Researcher: The target is a response regulator from Phyllobacteriaceae, possibly just one domain of it: MQGTDGKEHSPRRTEFASAVMGQGLDSALVQIVSSAHINALVVSKIVERCGLKAFATGIDEAMSHYHQRLPGTVILDGGATNRDCDGILDTLLTSAGSRRGRPGILFVANRMLSDDEEAEFGPPDAVVAKPITPESLQPAIRHLVARLAPPAPRA

The starting design is a 63-residue minibinder: PSRRERRAARRLARRFIRAARRLMRRASRRNRPKYRKLIRDIREAETPEEVWSEIFKFQLRMQ

The predicted pose of the binder on its target:
Amino acid sequence: MQGTDGKEHSPRRTEFASAVMGQGLDSALVQIVSSAHINALVVSKIVERCGLKAFATGIDEAMSHYHQRLPGTVILDGGATNRDCDGILDTLLTSAGSRRGRPGILFVANRMLSDDEEAEFGPPDAVVAKPITPESLQPAIRHLVARLAPPAPRA
Amino acid sequence: PSRRERRAARRLARRFIRAARRLMRRASRRNRPKYRKLIRDIREAETPEEVWSEIFKFQLRMQ
């Protein structure tokens, strides 16, 4: 009947839940990757207004902290060139093929992206152009989290 | 604005002022006045919404 060794995950779970959110990721936790202290603070406060917990890291330590904290969402600040997080984005997108899946990815661009610029990214799940305001960022965060979450129980 | 709103605005402003001062010390001659303006303007803000408005304006000036 049962007796599966160390396999505590539900064998009846649907594949969409695993693929969408990634197993073992914290859906209430958001990592912010930015080299700009003011941008990280702005984004952190907006994330908190969405009812989520936030922590910020710089570029160099981002993946180490990602693996330690396992956030369900990662917000990437591309910086002045939009390219500060290229390596991180590639690494996170590559994780989509793993059994754990990958986080939701929101990219903060320094301006509206052209079609050519979008083609250079593996696409993030959402893009928000600077300037960073609650009006622009909160809806994007909420939409991203809702899209990646399993179906909610009845109210 | 309520006393609670003013208190929230002051807490938010202090965090941004601290960050702005740190960045201003390494900023170019062209950018230092932009940081000084930000600090001045958010000190005058009476609501959190006004603090955010000044942050928004600052982001535009830096682009």

How does it sit on the target?

Modeller: It has no reliable placement, so its contacts cannot be assigned. All structures and binding effects here are computed predictions, not measurements.

Researcher: What does mutating the binder's Leu60 to Phe do?

Modeller: It gives a predicted loss. This puts an aromatic ring on helix 3, but neither version docks clearly enough to show why it fares worse.

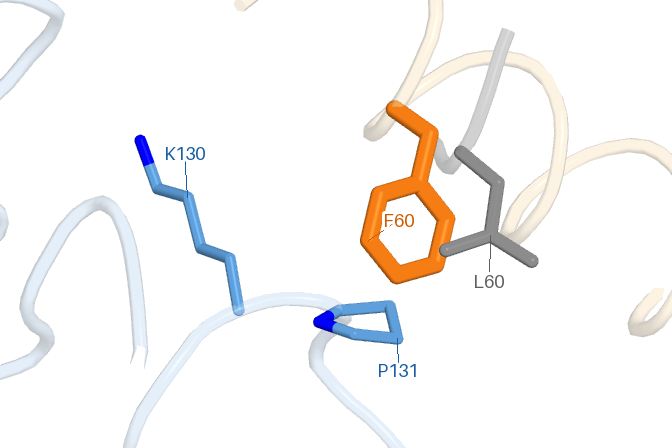
Leu60 to Phe, with the old side chain gray, the new one orange, and target Lys130 and Pro131 blue. Dashes in these pictures mark polar contacts in a single prediction; the text goes by what most predictions agree on, which may be fewer bonds.

Researcher: And Gln59 to Tyr with Leu60 to Tyr?

Modeller: Predicted affinity is lower than for the parent, meaning the best design so far. Adjacent tyrosines on helix 3 leave the placement unresolved.

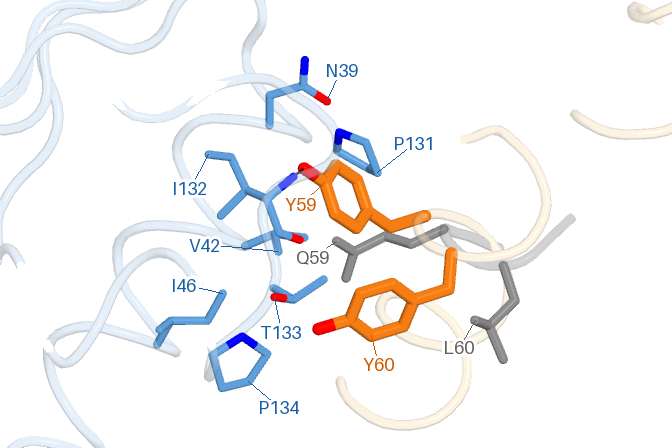
Gln59 to Tyr and Leu60 to Tyr with target Asn39, Pro131 and Ile132, the old binder overlaid on the new pose.

Researcher: What about Trp52 to Tyr and Gln63 to Asn?

Modeller: The pair is predicted to be deleterious. It shrinks a helix 3 ring and shortens the terminal loop's amide side chain, with no dependable contacts to interpret.

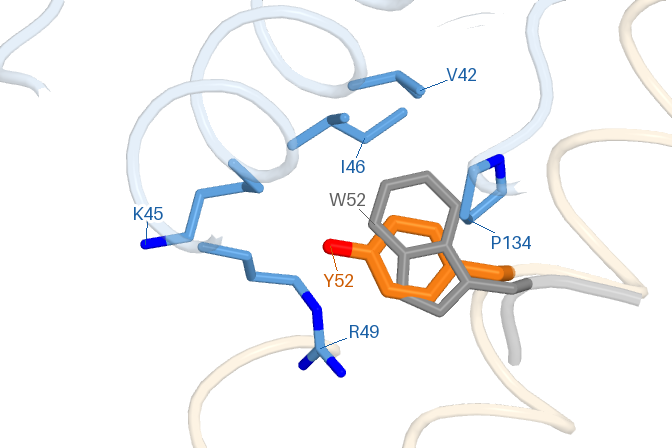
Trp52 to Tyr with target Val42, Lys45, Ile46, Arg49 and Pro134.

Researcher: Phe16 to Asp with Leu23 to Phe?

Modeller: That is predicted to be neutral, so the parent stays. Helix 1 trades one ring for a charge and gains another ring further along, still without settling.

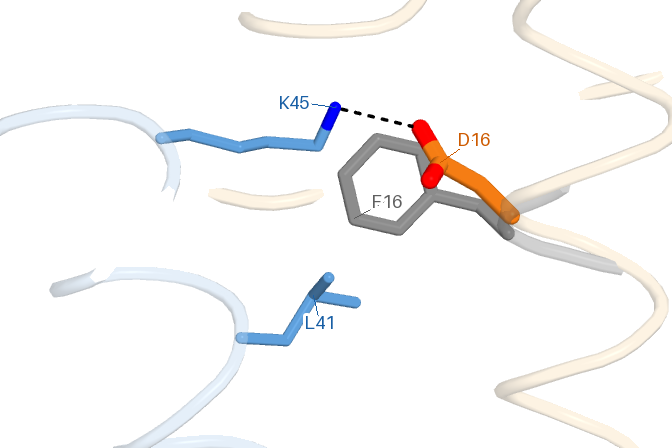
Phe16 to Asp with target Leu41 and Lys45, the old binder overlaid on the new pose.

Researcher: How do Phe16 to Leu and Gln59 to Leu fare?

Modeller: The variant is inferior by the score. Aliphatic side chains replace a ring and an amide, and the docking remains uncertain.

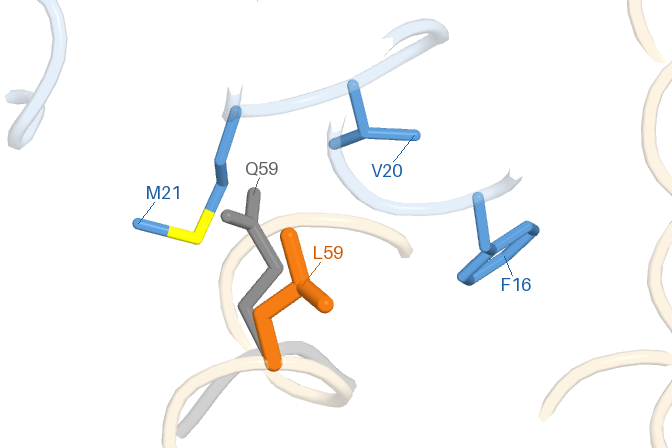
Gln59 to Leu with the target's Phe16, Val20 and Met21, the old binder overlaid on the new pose.

Researcher: Arg15 to Gln and Ala19 to His?

Modeller: Predicted affinity is about the same, and neither is kept. Helix 1 loses a positive charge and gains a polar ring without finding a definite position.

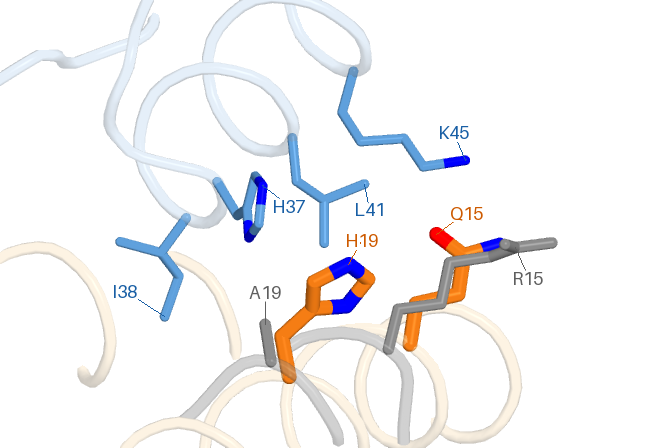
Arg15 to Gln and Ala19 to His with target His37, Ile38, Leu41 and Lys45.

Researcher: What of Arg7 to Ala with Gln59 to Arg?

Modeller: This is expected to be a weaker binder. A positive charge effectively moves from helix 1 to helix 3, but no trustworthy pose explains the result.

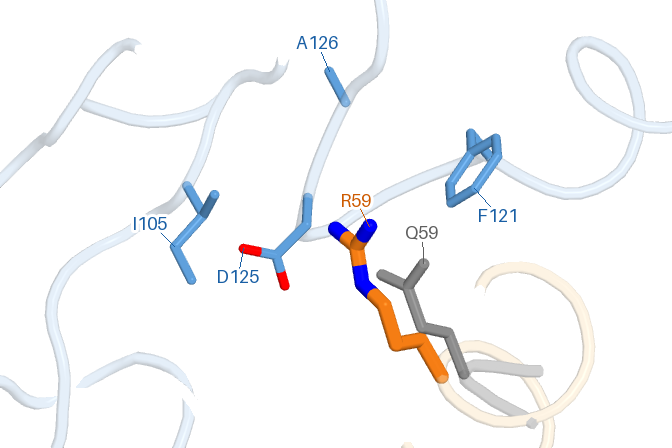
Gln59 to Arg with target Ile105, Phe121 and Asp125, the old binder overlaid on the new pose.

Researcher: And Gln63 to Asn by itself?

Modeller: It is a predicted loss. Removing one methylene from the last residue is enough, though the uncertain placement hides the reason.

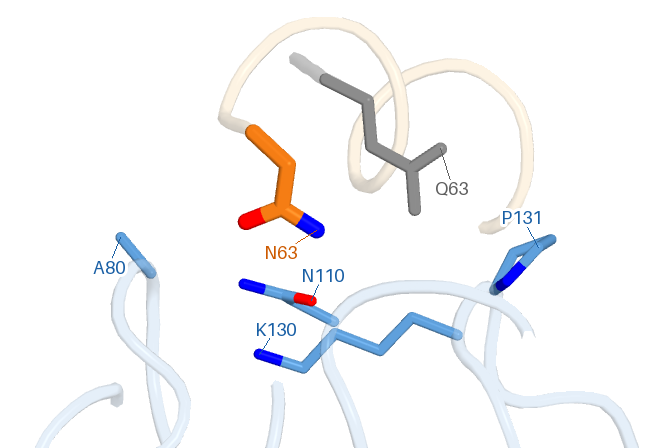
Gln63 to Asn with target Ala80, Asn110, Lys130 and Pro131.

Researcher: Phe16 to Lys with Phe56 to His?

Modeller: Together they are predicted to be deleterious. Helices 1 and 3 each exchange a hydrophobic ring for something more polar, and the binding site stays undefined.

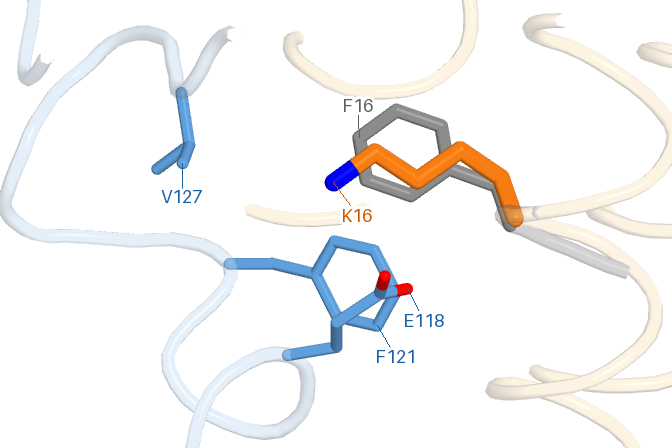
Phe16 to Lys with target Glu118, Phe121 and Val127, the old binder overlaid on the new pose.

Researcher: Ala19 to Ser and Ile55 to Met?

Modeller: The round is predicted to be neutral, leaving the starting design as parent. A hydroxyl on helix 1 and a more flexible side chain on helix 3 yield no clear pose.

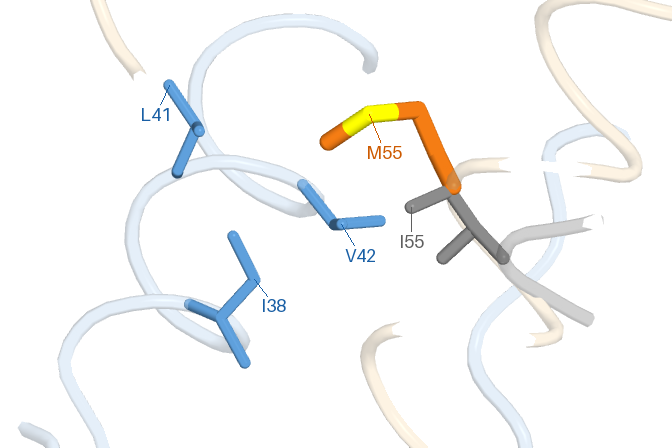
Ile55 to Met with target Ile38, Leu41 and Val42.

Researcher: What about Ala19 to Val?

Modeller: It is a predicted gain and becomes the parent. The binder now has a defined placement, with Val19 on helix 1 resting against target Ile38 and Leu41. Valine plausibly supplies compact nonpolar bulk that suits this hydrophobic helix face, where alanine is too small. Polar histidine and serine brought no gain in their paired rounds.

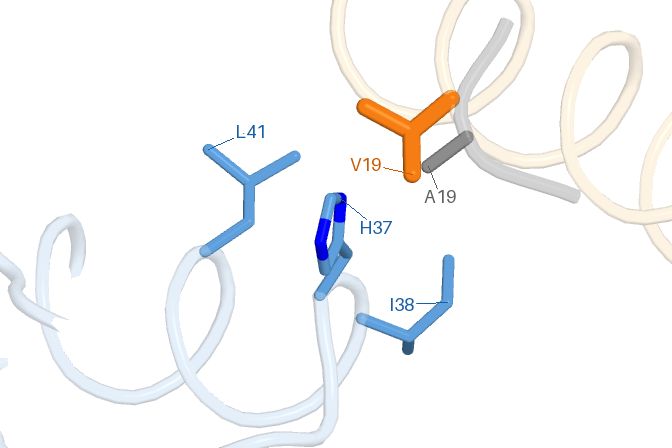
Ala19 to Val with target His37, Ile38 and Leu41.

Researcher: On that parent, Arg15 to Glu and Trp52 to Phe?

Modeller: Predicted affinity is far higher, and both carry forward. Binder Arg15 sits close to target Lys45, positive against positive, whereas Glu15 forms a salt bridge with it. Phe52 keeps tryptophan's packing against target Lys45, Ile46 and Pro134, exchanging Val42 for Arg49.

Elsewhere, binder Leu12 now meets target Lys45, binder Glu49 pairs with target Arg49, and binder Ile55 reaches target Val42. Turning repulsion into attraction probably helps, and the smaller ring may seat helix 3 better, but their contributions cannot be separated.

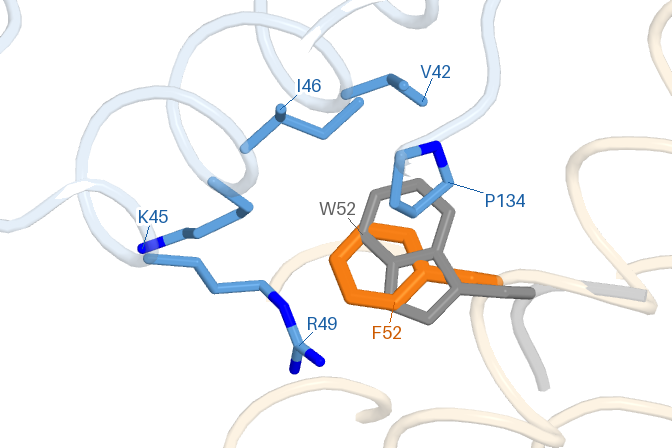
Trp52 to Phe with target Val42, Lys45, Ile46, Arg49 and Pro134.

Researcher: Leu12 to Asp and Pro48 to Asp?

Modeller: That design is inferior by the score, so the parent stands. Asp12 retains leucine's contact with target Lys45 and adds a salt bridge. On helix 3, Pro48 only grazes target Arg49, while Asp48 forms a salt bridge to it. Binder Glu15 and Phe52 also gain packing, so the contacts don't explain the loss. Perhaps stripping water from the new charges costs more than pairing repays.

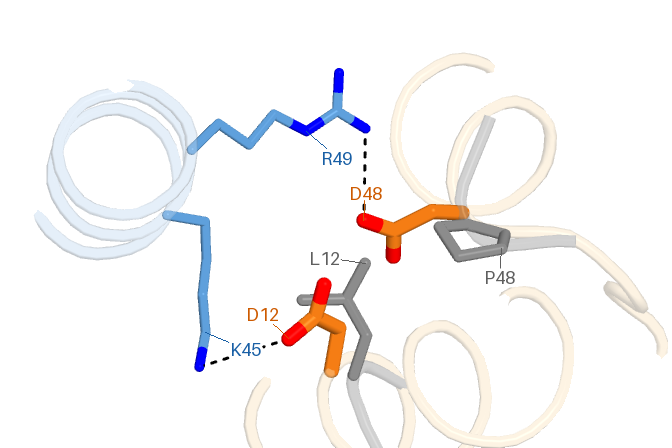
Leu12 to Asp and Pro48 to Asp with target Lys45 and Arg49.

Researcher: What does Phe16 to Gln do?

Modeller: It causes a large predicted loss. Binder Phe16 lies against target Ile38, Leu41 and Val42, and with glutamine the binder no longer docks reliably. The ring appears to anchor this hydrophobic patch. Aspartate here was part of a neutral pair, but that parent had no settled interface to lose.

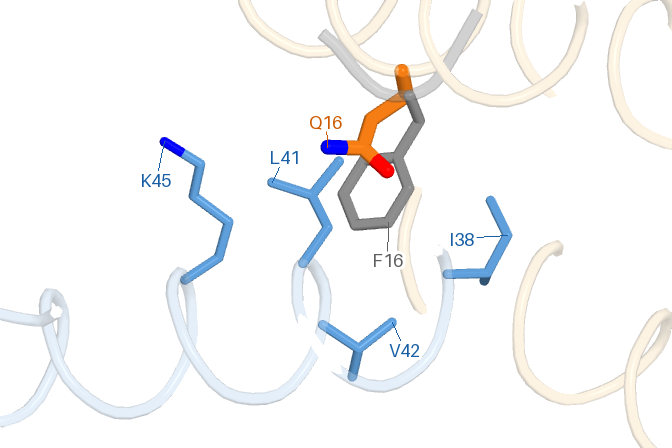
Phe16 to Gln with target Ile38, Leu41, Val42 and Lys45, the variant overlaid on the parent's pose.

Researcher: Ile55 to Leu with Leu60 to Phe?

Modeller: The result is expected to be a weaker binder. Position 55 still touches target Val42, and position 60 still touches Pro131. Binder Phe52 adds target Val42 and binder Phe56 adds Ile132 and Pro134, but binder Gln59 loses its packing on Ile132. Helix 3 may fit less well despite the added contacts, and neither mutation is kept.

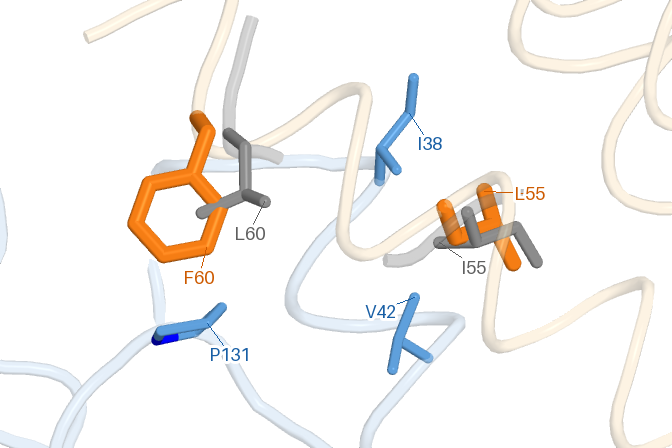
Ile55 to Leu and Leu60 to Phe with target Ile38, Val42 and Pro131.

Researcher: And Glu15 to Asp with Phe58 to Met?

Modeller: They are predicted to be strongly deleterious. Asp15 preserves the salt bridge to target Lys45 and also packs against it. On helix 3, Phe58 covers target Ile38, whereas Met58 makes no lasting contact. Binder Val19 also comes away from target His37 and Ile38. Uncovering Ile38 is a plausible cause, though the shorter acid could also shift helix 1.

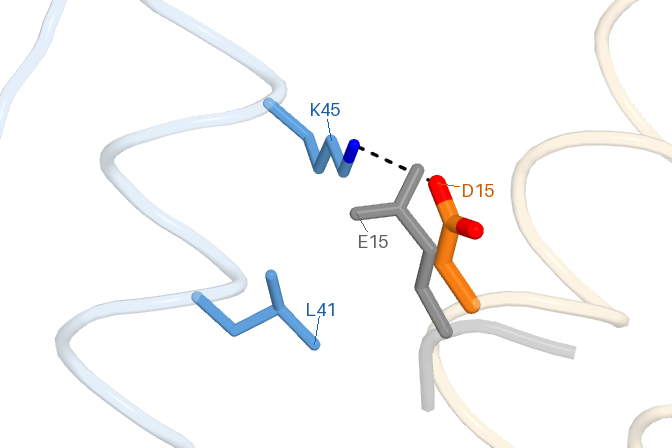
Glu15 to Asp with target Leu41 and Lys45.

Researcher: How about Arg22 to Thr and Leu60 to Lys?

Modeller: Predicted affinity is lower, and the parent is unchanged. Arg22 on helix 1 hydrogen-bonds to target His37 and Leu60 leans on target Pro131, but neither replacement holds a contact. Binder Gln59 gains a hydrogen bond to target Asn39 while losing its packing on Pro131 and Ile132 and its bond to the Ile132 backbone. A looser hold on that loop may matter, although either mutation could be responsible.

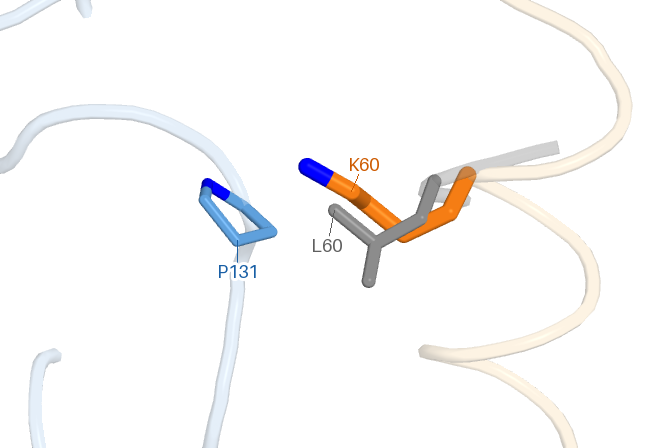
Leu60 to Lys with target Pro131.

Researcher: Leu23 to Gln with Phe56 to Ala?

Modeller: This is a large predicted gain, and both are kept. Leu23 on helix 1 touches target His37 and Ile38, while Gln23 keeps only His37. Phe56 touches target Pro131 and Thr133, while Ala56 keeps only Pro131. Meanwhile, binder Phe52 gains target Val42, and binder Gln63 hydrogen-bonds to the backbone of target Asn110.

Removing a bulky ring may let helix 3 settle against the target's loops, and glutamine may suit the patch's polar edge. Neither is tested alone, and the earlier changes at these positions came in pairs with no settled pose.

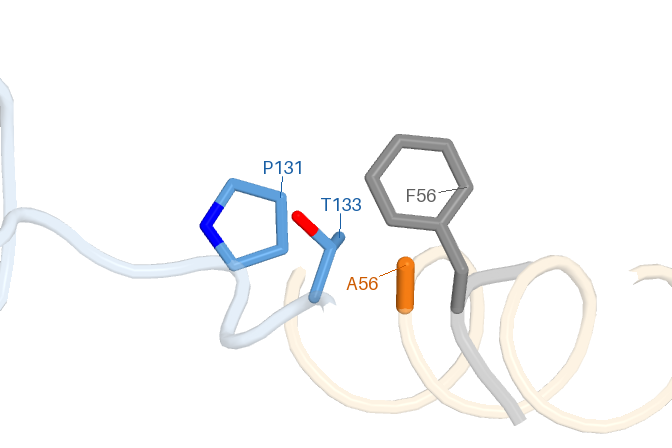
Phe56 to Ala with target Pro131 and Thr133.

Researcher: Which design is best overall?

Modeller: The one carrying Ala19 to Val, Arg15 to Glu, Trp52 to Phe, Leu23 to Gln and Phe56 to Ala. It is far superior to the start by the score, and its interface is confidently modelled. Its sequence is: PSRRERRAARRLAREFIRVARRQMRRASRRNRPKYRKLIRDIREAETPEEVFSEIAKFQLRMQ

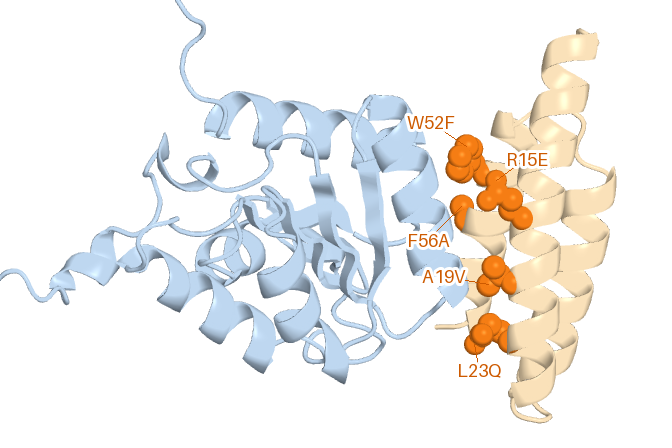
The final complex, with the target pale blue, the binder pale orange and side chains that differ from the start as orange spheres.

Researcher: What does this target want from a binder?

Modeller: The predictions favor hydrophobic cover for target Ile38, Leu41, Val42 and Ile46. The binder supplies it with aromatic Phe16, Phe52 and Phe58 and branched Val19 and Ile55. Beside that patch, binder Glu15 and Glu49 complement target Lys45 and Arg49, with Leu12 packing against the lysine. At the other edge, binder Gln23 meets target His37.

Along the target's loops, they favor small Ala56 and aliphatic Leu60 against Pro131, with binder Gln59 and Gln63 bonding to the backbones of Ile132 and Asn110, respectively.

They argue against making binder position 16 polar once the interface has formed, or shortening Gln63. With less certainty, because the mutations came in pairs, they disfavor a positive charge at 15, a bulky ring at 56, losing the ring at 58, and aspartates at 12 and 48. Every round that replaces Leu60 gives a predicted loss. Overall, predicted affinity seems to depend more on how well both helices fit than on simply adding contacts.